User: The target is a MobA-like NTP transferase domain-containing protein from Flavobacteriaceae.

Target sequence: MKKTAILILAAGKSSRMGSTKQLLSYKKTTLLGWAIEQAKQSKANTVFCVLGANSEIIEKSIENYLVETIYNVDYNNGLSTSIIAGINHLKDKNFDSVLIMLADQPNVTTDYLNQLIITSEENNSKIVVSNYGNKMGVPVLFPRQYFNKLINLKGDNGAKDFLKMHLSEIIKMSTFNLIDIDTREDYKNLVK

Starting minibinder: DEEEEELFDEAFDFIASLPGEMMIHMKIYDAVESYFEENEFDEEDFEEFVGELYIAYLKELLQ

Here is the predicted structure of the unmutated complex.
């Protein structure tokens, strides 16, 4: 049976919201806490959180989930640095794939995460991406064979440029209501 | 706004009096829920107030 790690990226500064986005209240926990709950209930074997900005207070908020945290010292240098930090942590462990997700997509459920994992396993361990129509993005599952390429990512786009170079190796999963929480209005719409 | 600041102060004092070893965010959520049921506050701001109080609590612990 294949071993899957989930890597929750939560290192960002949340500058647009004026508050620490990961700690916004949702479903009797925080946005990050909710993401951890969805991931831990999934078919994945282990859940890791990549922290950066505000890491001390964020780590305190999730300590009772008993998830392993990874500190990205380079969090100011783009989302790709968080992916690199996470993959470097995983590369000497025995995982067959990594599922990368964000903390600010509250509609990413356990069932959706399971669909990504199952789809990759059933299709010769291809990359499985979330398809938003005009773009591809997270959550995304990468088989182990891509780990060395992922640690060479550059810039703020994370894996987007990488995915463009590997289109023939990708399965696109349709998304319907996977929203990012980027503004105070987004959050108010989420919790009303 | 002054009503939110007063609720914040009262909720914080109540939460600080609770016994340890509960999941603190759940405690704060339940305490604020009780205050909102007893007081006529705008429920649209409920989650934001819970979050602000939780952040203040965590900051106090880290000092």
């Amino acid at each position: 049976m294949k071993k899957t790690a989930i890597l929750i990226l939560a290192a960002g500064k949340s500058s647009r919201m004026g508050s620490t986005k990961q700690l916004l209240s949702y479903k009797k926990t925080t946005l990050l806490g909710w993401a951890i709950e969805q991931a831990k209930q999934s078919k994945a074997n282990t859940v890791f959180c990549v922290l950066g900005a505000n890491s001390e207070i964020i780590e305190k908020s999730i300590e009772n989930y008993l998830v392993e945290t990874i500190y990205n010292v380079d969090y100011n240098n783009g989302l790709s640095t968080s992916i690199i930090a996470g993959i470097n942590h995983l590369k000497d462990k025995n995982f067959d794939s990594v599922l990368i997700m964000l903390a600010d997509q509250p509609n990413v459920t356990t069932d959706y995460l399971n669909q990504l994992i199952i789809t990759s396993e059933e299709n010769n361990s291809k990359i499985v991406v979330s398809n938003y129509g005009n773009k591809m993005g997270v959550p995304v599952l990468f088989p182990r064979q891509y780990f060395n390429k992922l640690i060479n990512l550059k810039g703020d786009n994370g894996a987007k440029d990488f995915l463009k170079m590997h289109l023939s190796e990708i399965i696109k999963m349709s998304t319907f209501n996977l929203i990012d929480i980027d503004t105070r209005e987004d959050y108010k719409n989420l919790v009303k | 706004d002054e009503e939110e600041e007063e609720l914040f102060d009262e909720a914080f004092d109540f939460i600080a009096s609770l016994p340890g070893e509960m999941m603190i965010h759940m405690k704060i959520y339940d305490a604020v829920e009780s205050y909102f049921e007893e007081n006529e506050f705008d429920e649209e701001d409920f989650e934001e107030f819970v979050g602000e109080l939780y952040i203040a609590y965590l900051k106090e612990l880290l000092q």

All structures and binding outcomes discussed here are computed predictions rather than measurements.

What does M26Y in the binder's second helix do?

Model: It is predicted to bind worse than the start. Neither design settles into a reliable position on the target, so no contact explains the difference.

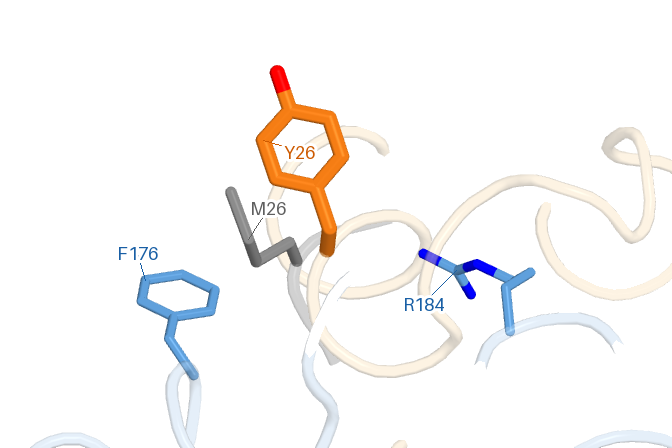
M26Y near target F176 and R184, with the old binder overlaid on the new pose; in close-ups the old side chain is gray, the new one orange and target residues blue. Dashes in these pictures mark polar contacts in a single prediction; the text follows the consensus of the predictions, so the two can differ.

User: And G51I, in the third helix?

Model: That gives a predicted loss. A branched hydrophobic side chain replaces glycine, but the binder's placement stays uncertain.

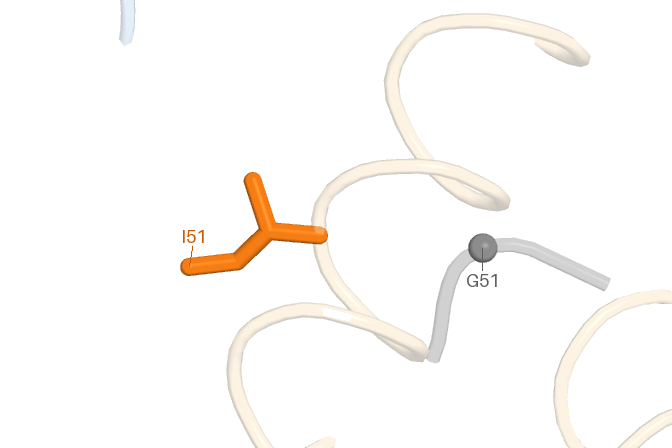
G51I, old binder overlaid on the new pose, with no target residue close enough to draw.

User: What about H25Y+K59I?

Model: The pair is predicted to bind worse. It enlarges a ring in the second helix and removes a charge from the third, with no trustworthy pose to interpret either change.

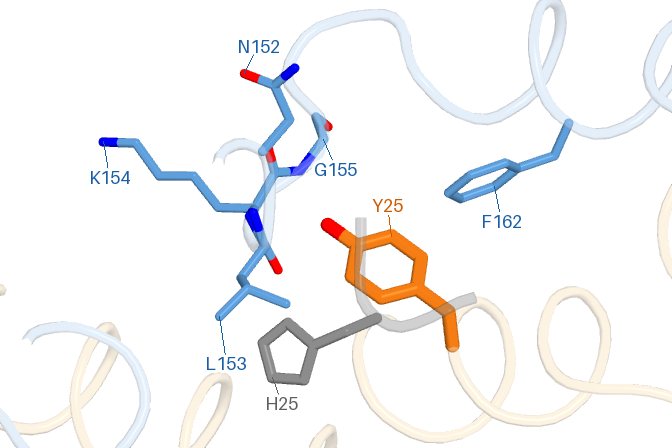
H25Y near target N152, L153, K154, G155 and F162, old binder overlaid on the new pose.

User: How does E47V fare?

Model: The result is a predicted loss. Trading this third-helix acid for valine leaves the binding mode unresolved.

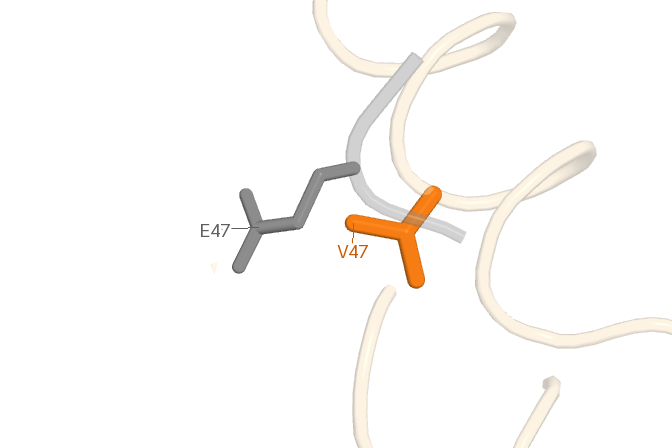
E47V, old binder overlaid on the new pose, with no target residue within drawing range.

User: And Y29W?

Model: Binding is predicted to be worse. The larger ring in the second helix brings no dependable interface.

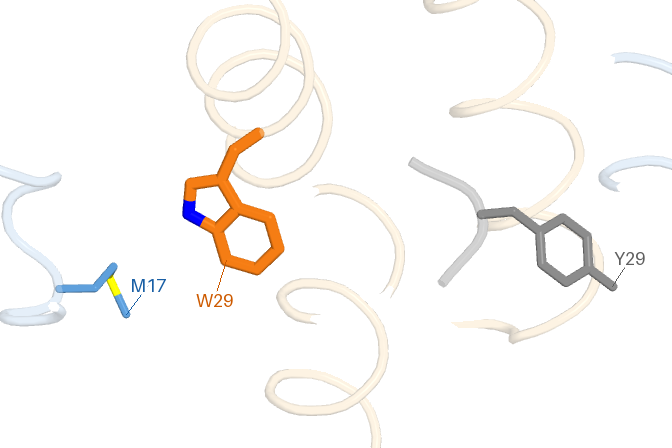
Y29W near target M17, old binder overlaid on the new pose.

User: What happens with L62A?

Model: Shortening this leucine at the end of the third helix is a predicted loss, again without reliable contacts to explain it. The start remains the running best.

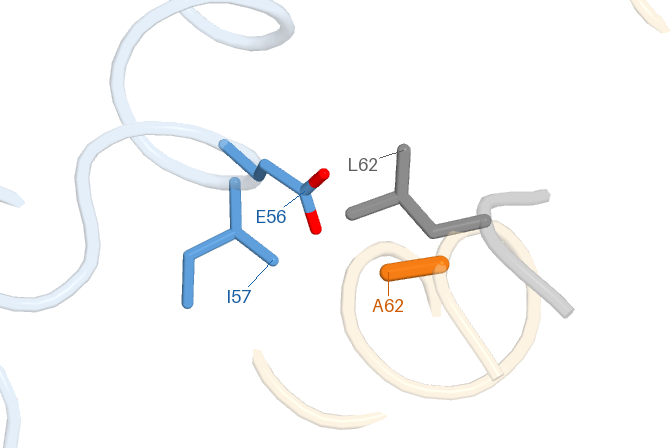
L62A with target E56 and I57.

User: What about I24T, in the loop before the second helix?

Model: This variant is predicted to bind far better and becomes the running best. The binder now takes a defined position, with its T24 against target N64. A small polar side chain may suit that amide better than isoleucine, though this contact alone hardly explains so large a shift.

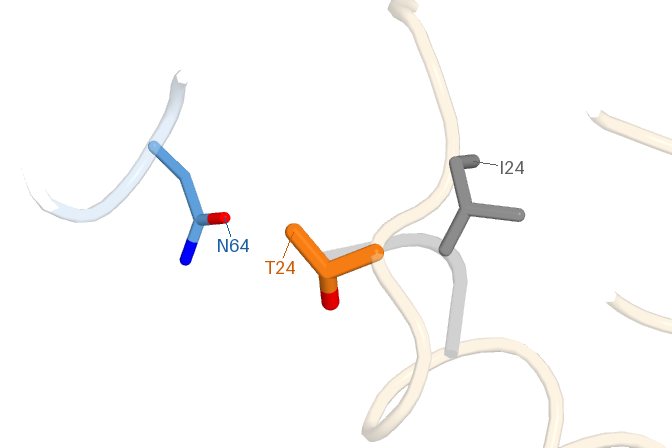
I24T with target N64.

User: With T24 in place, what does E47D do?

Model: It brings a predicted loss. Binder E47 hydrogen-bonds to target S25 and rests against S25 and V191, whereas D47 makes only a backbone hydrogen bond to S25. Binder H25 gains contact with target T30, and binder G51 a backbone hydrogen bond to S25, but these apparently cannot make up for the shorter reach.

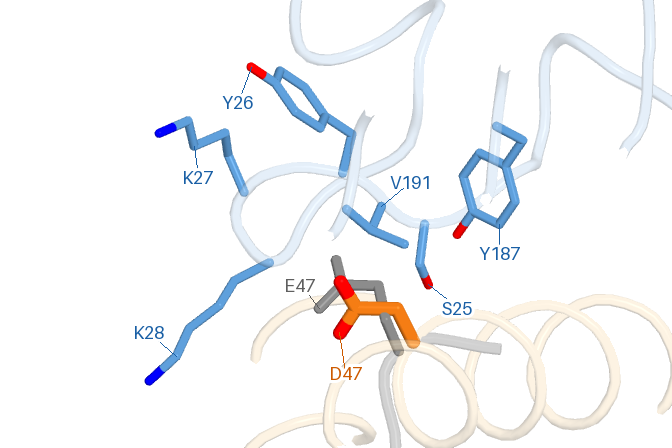
E47D with target S25, Y26, K27, K28, Y187 and V191.

User: And M26Y on this background?

Model: Here it is predicted to bind better, making I24T+M26Y the running best. Binder M26 lies against target K28, and their backbones share a hydrogen bond. Tyrosine keeps both interactions, extends to target T29 and E37, and hydrogen-bonds to E37. Binder H25 also picks up target T30. The same change is a predicted loss on the start, so the tyrosine probably helps only once the binder is positioned to use it.

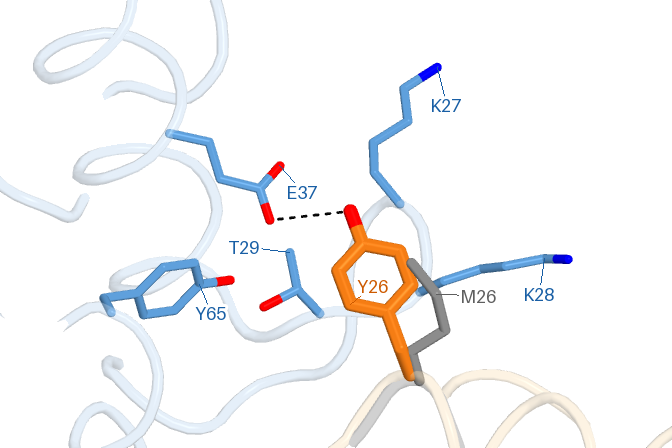
M26Y with target K27, K28, T29, E37 and Y65.

User: What does H25V do next door?

Model: The predicted loss is large. Binder H25 nestles among target S25, K28, T29 and T30, hydrogen-bonding to S25 and the K28 backbone. Valine's side chain cannot form such bonds, and the pose becomes unreliable.

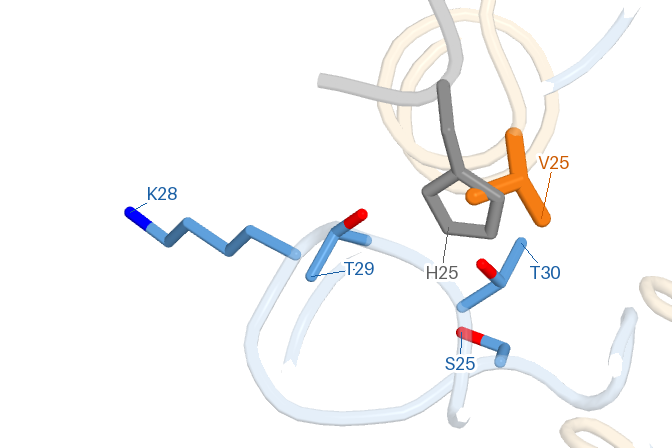
H25V with target S25, K28, T29 and T30.

User: And the polar alternative, H25D?

Model: It too is predicted to bind far worse, with no settled pose. Polarity alone seems insufficient: aspartate lacks both histidine's ring and its ability to donate a hydrogen bond to a backbone carbonyl.

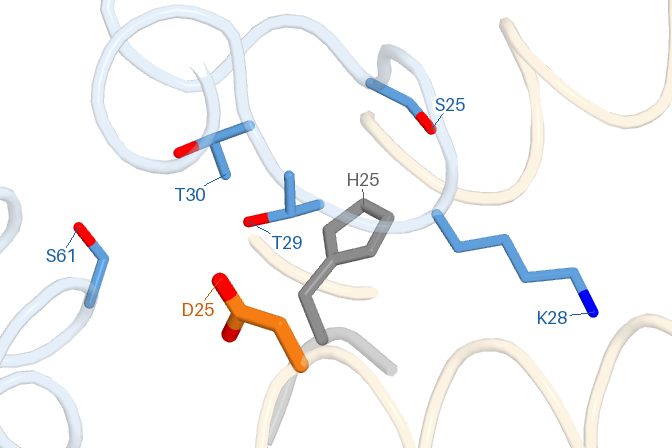
H25D with target S25, K28, T29, T30 and S61, overlaid on the earlier design's pose.

User: How about L58Q in the third helix?

Model: Predicted binding is far worse. Binder L58 sits against target I57, K60 and S61, and with glutamine the binder has no dependable placement. This helical surface likely needs a nonpolar partner, since burying an unpaired amide is costly.

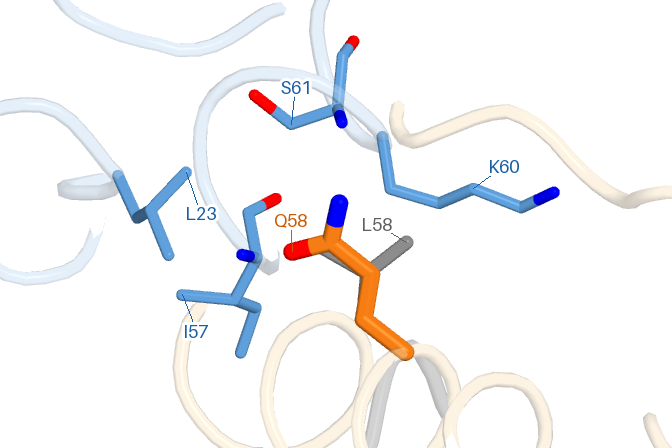
L58Q with target L23, I57, K60 and S61, overlaid on the earlier design's pose.

User: What comes of I28L+G51S?

Model: A predicted gain, and both changes join the running best. Binder position 28, in the second helix, has no consistent target contact with either residue. Binder G51 only grazes target S25, while serine touches target L24 and hydrogen-bonds to the S25 backbone and Y187.

Elsewhere, binder E33 gains a salt bridge to target K28 and binder E48 meets target K188, while binder H25 loses its hydrogen bond to target S25. Serine's new bonds are a plausible explanation, but neither change is tested alone.

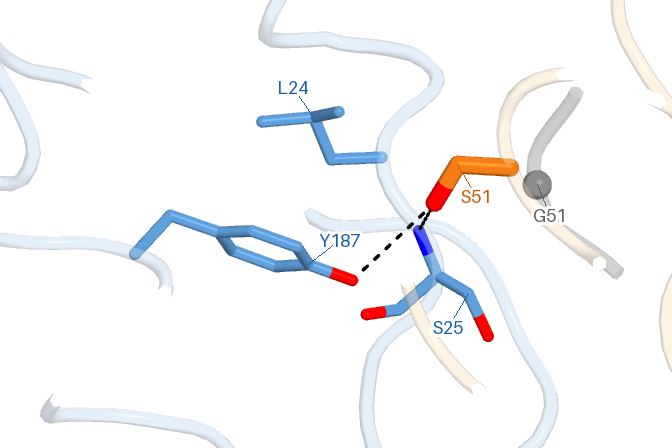
G51S with target L24, S25 and Y187.

User: And M22D+Y54F?

Model: Together they are predicted to bind far worse. In the binder's loop, M22 leans on target K60, whereas D22 merely brushes target N64. In the third helix, F54 keeps tyrosine's contacts with target T30 and S61. Binder Y26 also loses its contact with target T29 and its hydrogen bonds to E37 and the K28 backbone. The disturbance spreads, and cannot be assigned to either change.

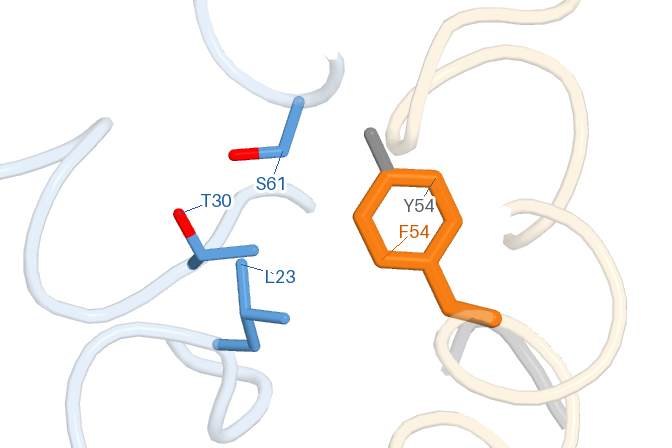
Y54F with target L23, T30 and S61.

User: What does I55V do?

Model: Predicted binding is about the same, and the running best keeps I55. Both side chains reach target L23 from the third helix, although binder L58 loses touch with target K60. This spot seems to tolerate a slightly smaller hydrophobic residue.

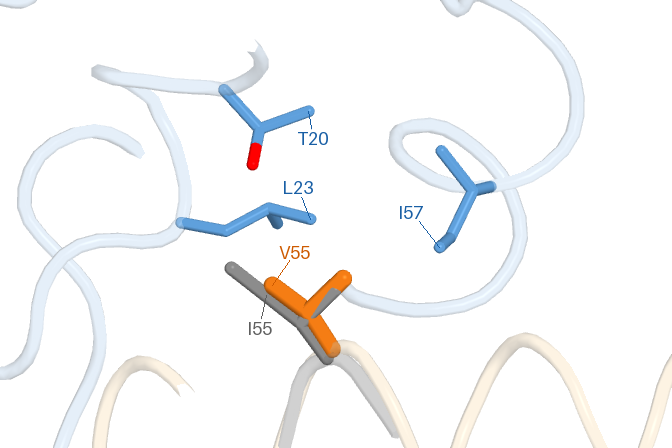
I55V with target T20, L23 and I57.

User: What about D30N+Y54F?

Model: This is a large predicted loss, with no reliable pose. Asparagine removes the charge that binder D30, in the second helix, uses for a salt bridge to target K28. Phenylalanine removes the hydroxyl from the ring lying against target T30 and S61. Both variants containing Y54F fare far worse, which casts suspicion on it without isolating its effect.

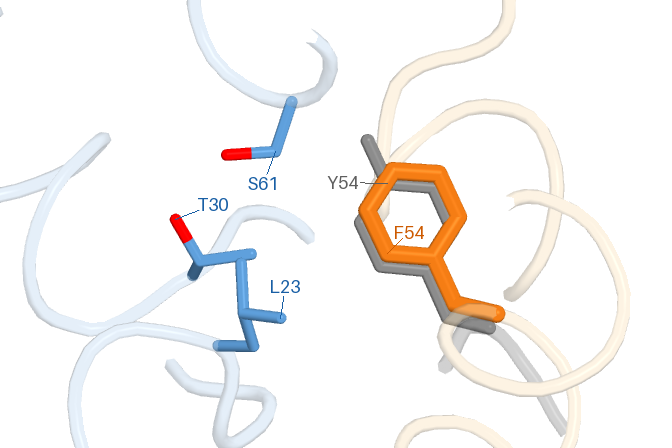
Y54F with target L23, T30 and S61, overlaid on the earlier design's pose.

User: And Y26E+L61K?

Model: The variant is predicted to bind worse. Binder E26 only skims target K28, giving up tyrosine's hydrogen bonds and its contacts with target T29 and E37, whose negative charge may repel it. Near the binder's end, L61 scarcely reaches target K60, and K61 makes no lasting contact. Binder H25 regains its hydrogen bond to target S25, while binder L58 loses target K60. Losing the tyrosine is the likelier cause, though the changes are not separated.

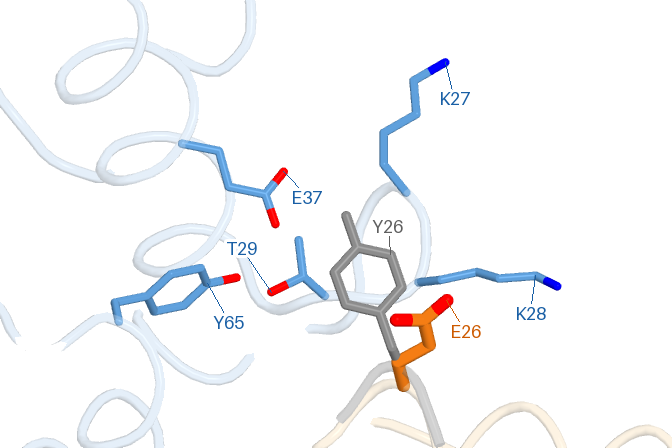
Y26E with target K27, K28, T29, E37 and Y65.

User: How does E43R+S51K fare?

Model: It is predicted to bind far worse, and its placement becomes uncertain. Binder E43, early in the third helix, lightly touches target V191 and K192, so arginine would bring like charges together. Lysine at binder position 51 may be too long for the niche where serine bonds to the target's S25 backbone and Y187. Either change could be responsible.

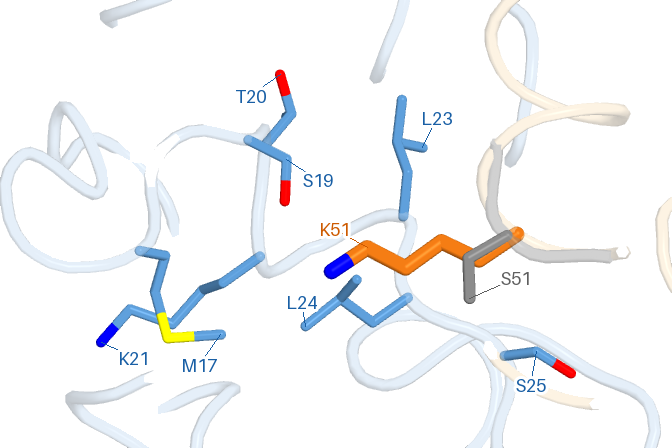
S51K with target M17, S19, T20, K21, L23, L24 and S25, overlaid on the earlier design's pose.

User: Which design is best overall, and what does this target want from a binder?

Model: The best carries I24T+M26Y+I28L+G51S. It is predicted to bind far better than the start, with a confidently modelled interface.

Final sequence: DEEEEELFDEAFDFIASLPGEMMTHYKLYDAVESYFEENEFDEEDFEEFVSELYIAYLKELLQ

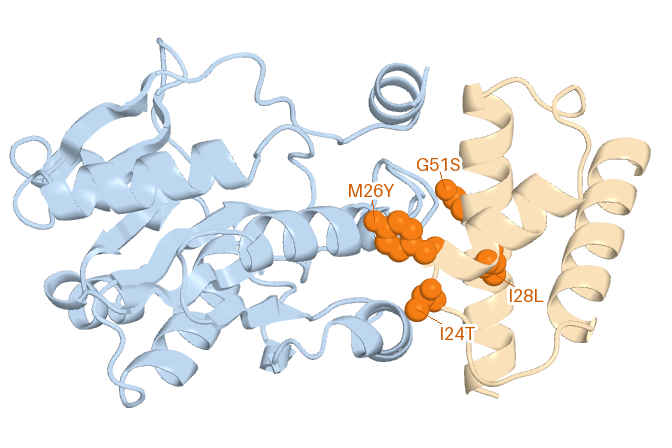
The final complex, with the target pale blue, the binder pale orange and side chains that differ from the start as orange spheres.

The predictions favor threonine over isoleucine at binder position 24, beside target N64, followed by a second helix that grips the target loop around K28. There, binder H25 offers a ring and a hydrogen bond to the K28 backbone, binder Y26 reaches target E37, and the binder's acidic D30 and E33 pair with K28.

Along the third helix, they favor glutamate's reach at position 47, toward target S25 and V191, and probably a small hydroxyl-bearing residue at 51 for target S25 and Y187. Binder E48 adds a salt bridge to target R184. The rest of that helix is largely hydrophobic where it meets the target: isoleucine or valine at 55 for target L23, and leucine at 58 for target L23, I57, K60 and S61, with binder L62 also covering I57.

The predictions argue most clearly against valine or aspartate at binder position 25, glutamine at 58 and aspartate at 47. Evidence from paired changes also suggests keeping binder M22, Y26, D30 and Y54, and avoiding long, positively charged side chains at 43 and 51.